Student: The target is a DUF6922 domain-containing protein from the Microgenomates group, possibly just one domain. The binder is a nanobody, and both chains are numbered sequentially.

Target: MRSSQNKIPPFLQGVLWSTKIENLDPRDDKIYIINQVLSYGSLSMIKWLFQTYPKETICDVFLHHPIKDYFPSRFNLVKNYLLKLENRNLDPKSYVKNIPRNFR

Starting nanobody: EVQLVESGGGLVQPGGSLRLSCAASGFTSSDDDMSWVRQAPGKGLEWVSYITDGGGTTNYADSVKGRFTISRDNSKNTLYLQMNSLRAEDTASYYCARILEEGGYRIVWGQGTLVTVSS

The two are predicted to dock like this:
């Protein structure tokens, strides 16, 4: 059962490209919503994300359901600043799109 | 209520320097980490740098490493970003941000200050 407090605000449509907002459920689609906002969201969208989901839920999605959509600076922001995971050894290849190959 | 006010932006030539300031008010503790983020016109959000509440740990995006220096003065509740060797790609609105863990995990930021790097 949904309430008006659980509706996804329309301003998020700009980063939730795969379907119309009215087709999304914050609980059922949390992995998609969290990943899209972490990788592409504005400051206001990131604020909404942390008001909507507990930090622990956001962190679990980031760690265990990554997407390969981040710019390097955005991955660093989310990992080290937003989620305070600076002591975790995460493989950037699971997160950062278009990582340059090693130069031999 | 927490308020953050950025200042120090402006027009500068490539190779120049600017120092941004962020004055914080409306809270009683300096135990929150602070950061600078930026948004170039028509582009997504880019993290620039963060500093821990004690100032013991700093971190920088690769794009600014060696050119920018973050610092804070907890006695004045002020965050700084010294920007040297500025490039056209540094043109952006710069925001300071804090994460407040008390009362839930909350992110606050200011109105931003515009930095334009153009010859």
């Amino acid at each position: 059962m949904r309430s008006s407090q659980n509706k996804i605000p329309p301003f998020l449509q700009g980063v939730l490209w795969s379907t119309k907002i009215e087709n999304l459920d914050p609980r059922d689609d949390k992995i998609y919503i969290i990943n899209q906002v972490l990788s592409y969201g504005s400051l206001s969208m990131i604020k909404w994300l942390f008001q909507t989901y507990p930090k622990e839920t956001i962190c679990d999605v980031f760690l265990h359901h990554p997407i390969k959509d981040y710019f390097p600076s955005r991955f660093n922001l989310v990992k080290n600043y937003l989620l305070k995971l600076e002591n975790r050894n995460l493989d950037p290849k699971s997160y950062v799109k278009n990582i340059p190959r090693n130069f031999r | 209520e927490v308020q953050l006010v950025e200042s120090g932006g402006g027009l500068v030539q490539p190779g120049g320097s600017l120092r941004l300031s962020c004055a914080a008010s409306g809270f009683t503790s300096s135990d929150d980490d602070m950061s600078w983020v930026r948004q170039a016109p028509g582009k997504g959000l880019e993290w620039v740098s963060y500093i821990t509440d004690g100032g013991g740990t700093t971190n920088y995006a690769d794009s600014v490493k060696g050119r920018f220096t973050i610092s804070r003065d907890n006695s004045k509740n002020t965050l700084y970003l010294q920007m040297n060797s500025l490039r056209a790609e540094d043109t952006a609105s710069y925001y300071c941000a804090r994460i407040l863990e008390e009362g839930g995990y909350r992110i606050v930021w200011g109105q931003g200050t515009l930095v334009t790097v153009s010859s």

Where is the site?

Tutor: On the target's helices, including Leu43, Phe50, Lys55, Tyr81 and Leu82, and a loop carrying Lys84 and Glu86. All structures and effects on binding here come from computation, not experiment.

Student: The first trial changes the binder by Ser35Ala/Ile107Val. What do those residues touch?

Tutor: Ser35 hydrogen-bonds to the target's Tyr81, and Ile107 rests against its Phe50. Predicted binding is far weaker, with no reliable pose. Losing either the hydroxyl or some hydrophobic bulk could be responsible.

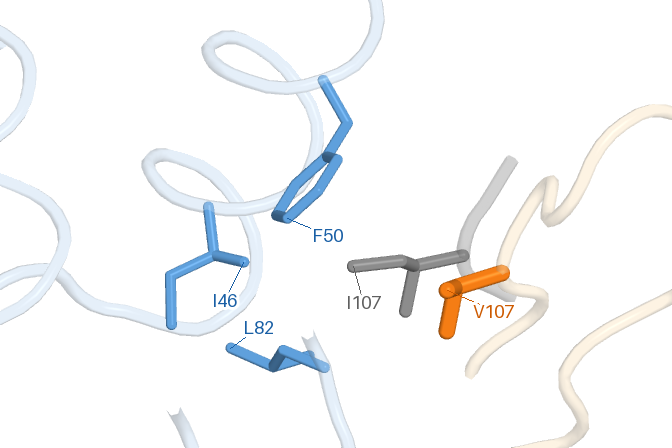
Ile107Val overlaid on the earlier pose near Ile46, Phe50 and Leu82, with the old side chain gray, the new orange and target residues blue. Each close-up shows one of several predicted models, with close polar atoms joined by dashes; the text goes by what most predictions agree on, which may be fewer bonds.

Student: What about Tyr105Ile?

Tutor: Tyr105, in CDR3, lies against the target's Phe50, Lys55 and Leu82 and hydrogen-bonds to the Leu82 backbone. The variant is a much poorer predicted binder and cannot be placed confidently. Isoleucine probably lacks the ring's reach, and its side chain cannot hydrogen-bond.

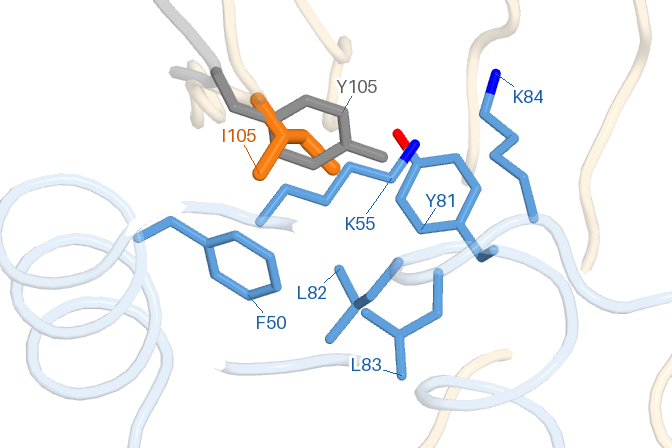
Tyr105Ile near the target's Phe50, Lys55 and Leu82.

Student: And Tyr105Ile/Ile107Val?

Tutor: Both original residues touch the target's Phe50. The pair is far inferior by the score, again without a dependable pose. Tyr105Ile alone does that, so this says little about valine.

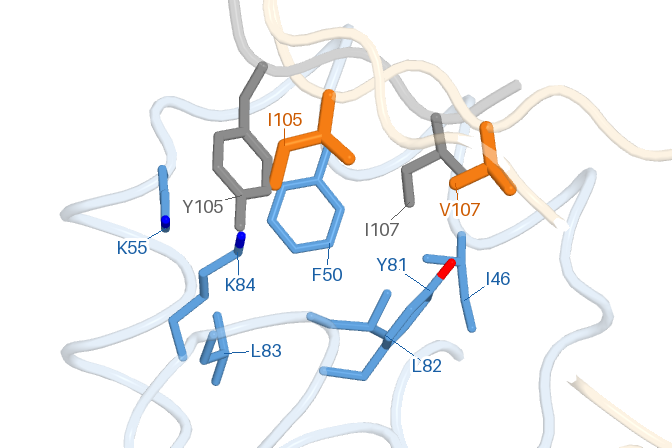
Tyr105Ile/Ile107Val near the target's Ile46, Phe50 and Leu82.

Student: Next is Tyr50Asn/Ile99Phe.

Tutor: Tyr50 in CDR2 and Ile99 in CDR3 both contact the target's Tyr81, and Ile99 also meets Leu82. These changes are expected to reduce affinity sharply. No convincing pose emerges, and their effects cannot be separated.

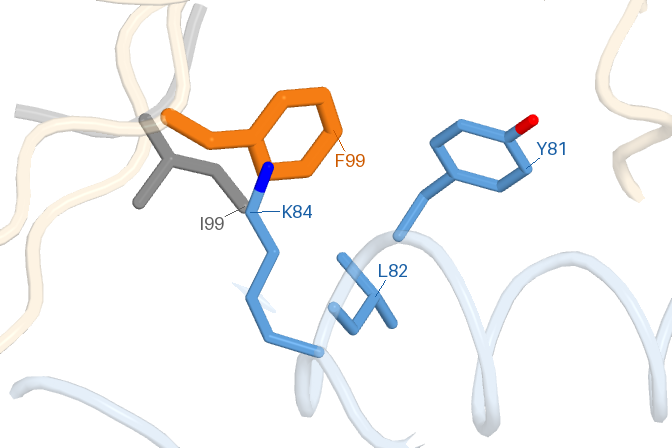
Ile99Phe near the target's Tyr81, Leu82 and Lys84.

Student: How does Asp33Tyr/Met34Phe fare, in CDR1?

Tutor: Asp33 touches the target's Tyr81 and forms a salt bridge with Lys84, while Met34 only grazes Tyr81. This is a better predicted binder and becomes the best design so far. Tyr33 lies against Tyr81 and Lys84 and hydrogen-bonds to Glu86, which may outweigh the lost salt bridge. Phe34 stays peripheral, though it could contribute indirectly.

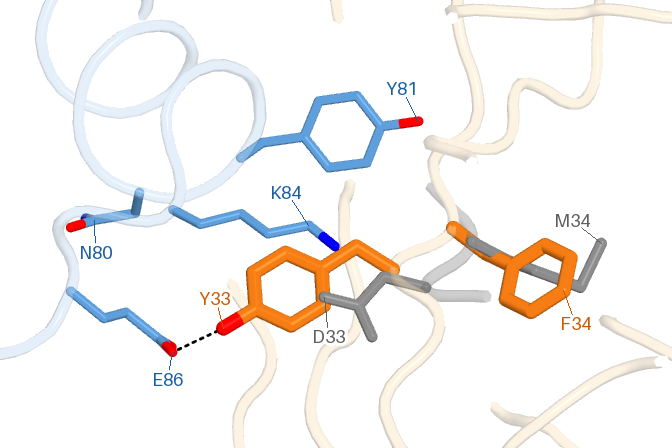
Asp33Tyr/Met34Phe near the target's Tyr81, Lys84 and Glu86.

Student: What does Tyr50Asn alone do to that design?

Tutor: Tyr50 now touches the target's Asn80 and Tyr81, hydrogen-bonding to Asn80. The variant is predicted to bind much more weakly, and its placement is uncertain. With these neighbours, asparagine apparently cannot replace the ring's packing.

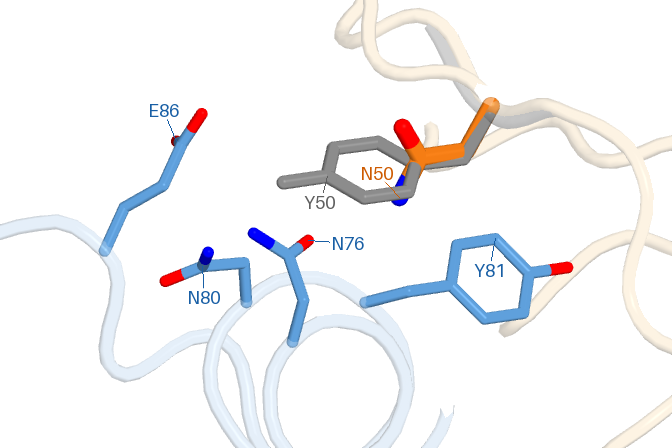
Tyr50Asn overlaid on the earlier pose, near the target's Asn80 and Tyr81.

Student: And Tyr33Arg/Tyr105Pro?

Tutor: Tyr33 contacts the target's Tyr81, Lys84 and Glu86, and Tyr105 its Phe50, Lys55, Lys84 and Leu82 backbone. Predicted binding is far weaker, with no trustworthy pose. Both rings and their hydroxyls go, and proline may also distort CDR3.

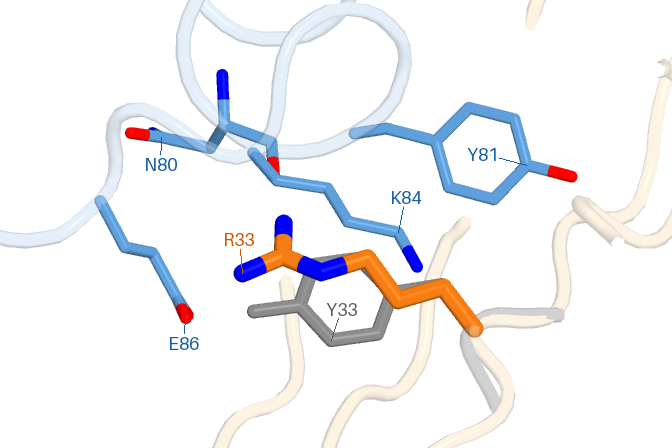
Tyr33Arg overlaid on the earlier pose, near the target's Tyr81, Lys84 and Glu86.

Student: Then Ser35Leu/Tyr50Gly?

Tutor: Ser35 hydrogen-bonds to the target's Tyr81, and Tyr50 to Asn80. The pair is expected to enhance affinity greatly and is carried forward. Leu35 presses against Tyr81, Gly50 hydrogen-bonds to it through the backbone, and the binder's Thr52 joins them. Hydrophobic packing around Tyr81 may be the gain, but neither change is isolated.

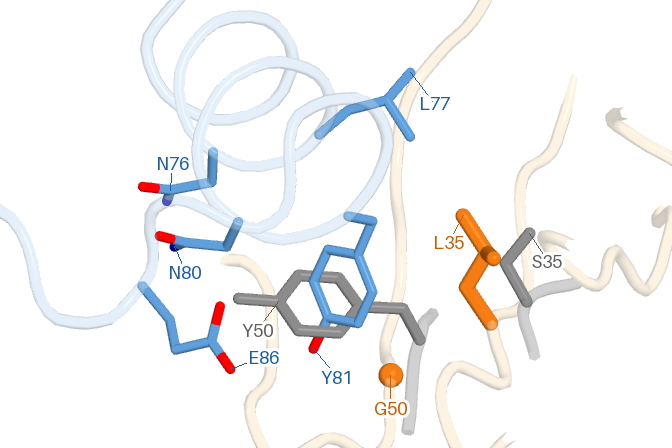
Ser35Leu/Tyr50Gly near the target's Leu77, Asn80 and Tyr81.

Student: What about Ala97Gly?

Tutor: Ala97, at the base of CDR3, now has no lasting target contact. The variant is predicted to bind more tightly and becomes the best design so far. Gly97 has none either, but the binder's Ile99 regains Tyr81, Glu101 reaches Lys84, and Trp47 gains a backbone hydrogen bond to Ser73. Removing the methyl perhaps lets the loop settle differently.

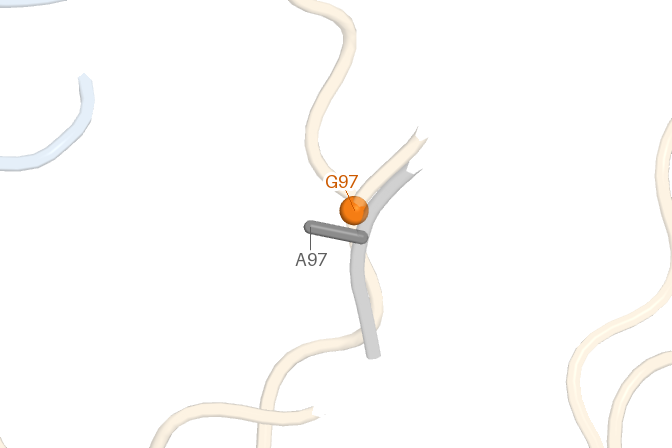
Ala97Gly, with no target residue close enough to draw.

Student: Next, Asp53Ser/Asn59Val in CDR2.

Tutor: Asp53 makes no consistent contact, and Asn59 just brushes the target's Tyr81. The result is inferior by the score. The replacements are equally peripheral, so direct contacts don't explain it, although the binder's Trp47 and Glu101 lose their recent gains.

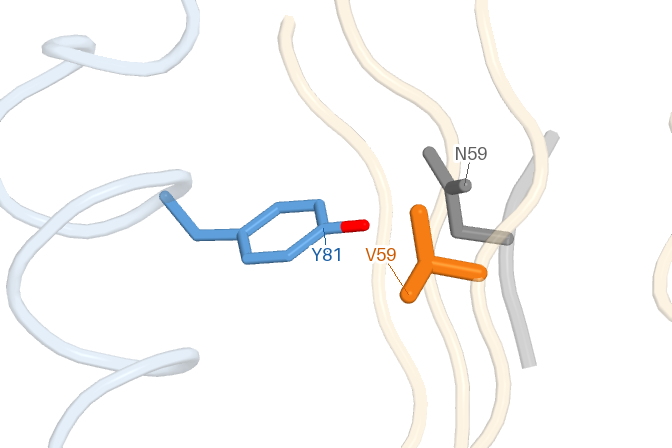
Asn59Val near the target's Tyr81.

Student: And Phe34Val/Tyr105Asp?

Tutor: Phe34 grazes the target's Tyr81, while Tyr105 spans Phe50, Lys55, Lys84 and the Leu82 backbone. This is a poorer predicted binder. Asp105 forms salt bridges with both lysines but loses Phe50 and the backbone hydrogen bond. Charge pairing seems not to repay that loss, though Val34 may share responsibility.

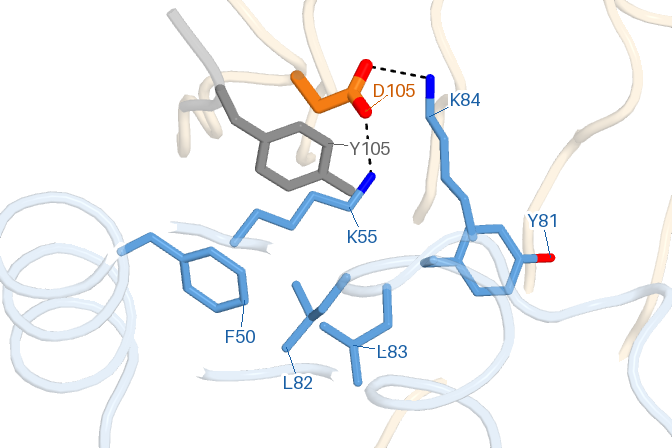
Tyr105Asp near the target's Phe50, Lys55 and Lys84.

Student: What happens with Ser30Asp/Gly50Tyr?

Tutor: Ser30 has no stable contact, and Gly50 now scarcely meets the target's Tyr81. Predicted binding is about the same, so neither change is kept. Asp30 stays off the interface, and Tyr50 contacts Tyr81 while the binder's Tyr33 loses Tyr81 and Glu86. Glycine thus looks dispensable, hinting that Leu35 matters more in the earlier gain.

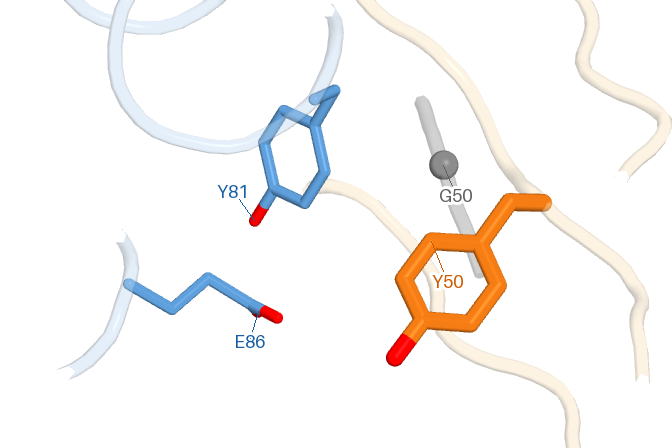
Gly50Tyr near the target's Tyr81 and Glu86.

Student: How about Tyr105Met/Ile107Tyr?

Tutor: Tyr105 holds the target's Phe50, both lysines and the Leu82 backbone, and Ile107 nestles against Ile46, Phe50 and Leu82. The variant is predicted to bind far more weakly. Met105 keeps only Lys55, while Tyr107 takes over the backbone hydrogen bond but loses Ile46. Moving that bond apparently cannot make up for the lost packing.

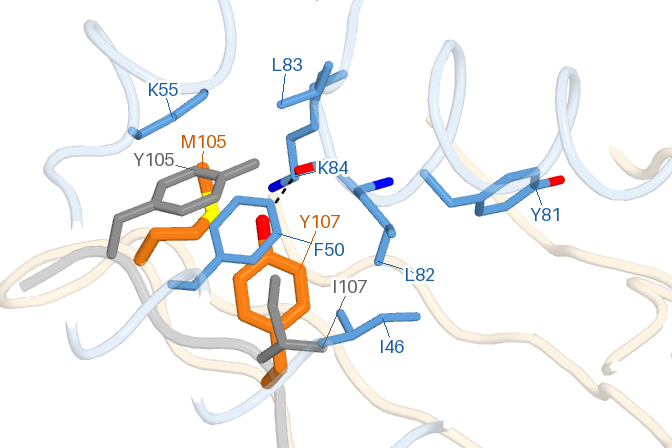
Tyr105Met/Ile107Tyr near the target's Ile46, Phe50, Lys55 and Leu82.

Student: And Asp53Leu/Tyr105Leu?

Tutor: Asp53 is off the interface, and Tyr105 has those same contacts. A large reduction in affinity is expected. Leu53 merely skims the target's Glu86. Leu105 keeps Phe50 and Lys55 but loses Lys84 and the hydrogen bond, suggesting hydrophobicity alone is insufficient there.

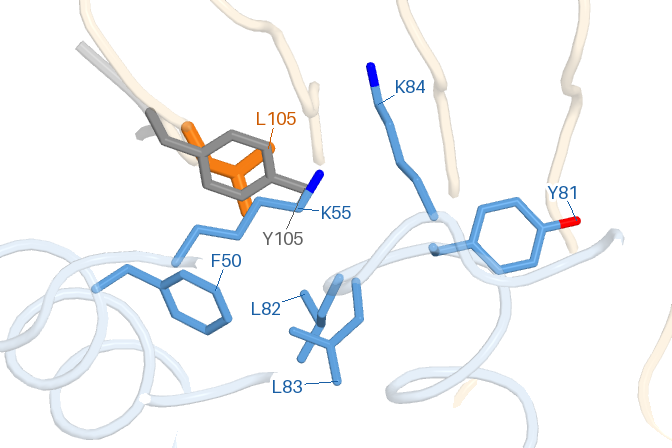
Tyr105Leu near the target's Phe50, Lys55, Leu82 and Lys84.

Student: What of Ile51Val?

Tutor: Ile51, in CDR2, hardly reaches the target's Tyr81. Predicted binding is essentially unchanged, and isoleucine stays. Valine is just as marginal, so the missing methyl probably matters little.

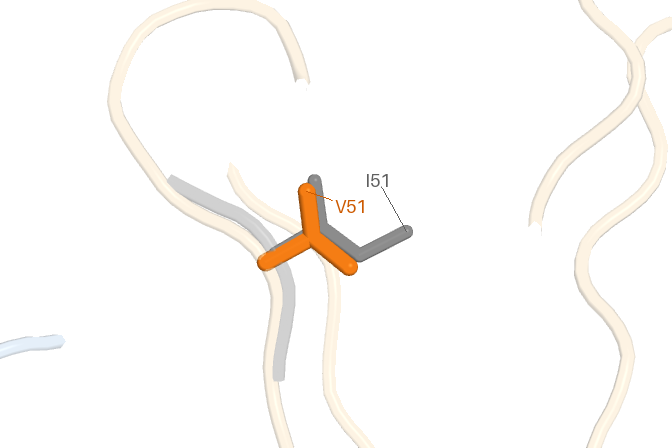
Ile51Val, with no target residue close enough to draw.

Student: And Tyr33Asn/Tyr105Asp?

Tutor: Tyr33 covers the target's Tyr81, Lys84 and Glu86, and Tyr105 its Phe50, both lysines and Leu82 backbone. This is a far poorer predicted binder. Asp105 again pairs with the lysines, but Asn33 makes no lasting contact. The drop exceeds that with Phe34Val/Tyr105Asp, suggesting Tyr33 matters in its own right.

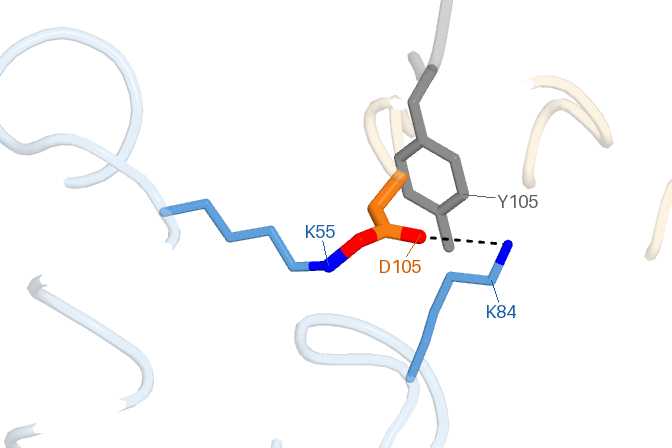
Tyr105Asp near the target's Lys55 and Lys84, with the old binder overlaid on the new pose.

Student: Which design comes out best overall?

Tutor: The one carrying Asp33Tyr/Met34Phe/Ser35Leu/Tyr50Gly/Ala97Gly. It is predicted to bind far more tightly than the starting nanobody, with a confidently modelled interface.

Final nanobody: EVQLVESGGGLVQPGGSLRLSCAASGFTSSDDYFLWVRQAPGKGLEWVSGITDGGGTTNYADSVKGRFTISRDNSKNTLYLQMNSLRAEDTASYYCGRILEEGGYRIVWGQGTLVTVSS

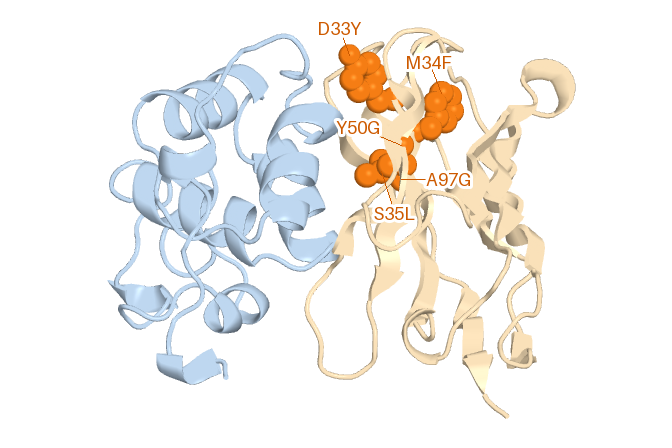
The final complex, with the target pale blue, the binder pale orange and side chains differing from the start as orange spheres.

Student: So what does this target want from a binder?

Tutor: The predictions favor surrounding its Tyr81 with hydrophobic and aromatic side chains: the binder's Tyr33, Leu35, Trp47 and Ile99. Tyr33 also offers a hydroxyl to Glu86. At binder position 105 they favor tyrosine, whose ring reaches Phe50 and both lysines while the residue hydrogen-bonds to the Leu82 backbone. The binder's Ile107 and Trp109 cover the hydrophobic patch around Ile46 and Leu82, and its framework residues Val37 and Leu45 meet Leu43.

Glycine is favored at binder position 97, probably indirectly, and glycine or tyrosine appears acceptable at 50 alongside Leu35. The predictions argue against asparagine at 50 alongside Ser35, against aliphatic replacements for Tyr105, and against trading either Tyr33 or Tyr105 for a charged or small polar residue, even where salt bridges form.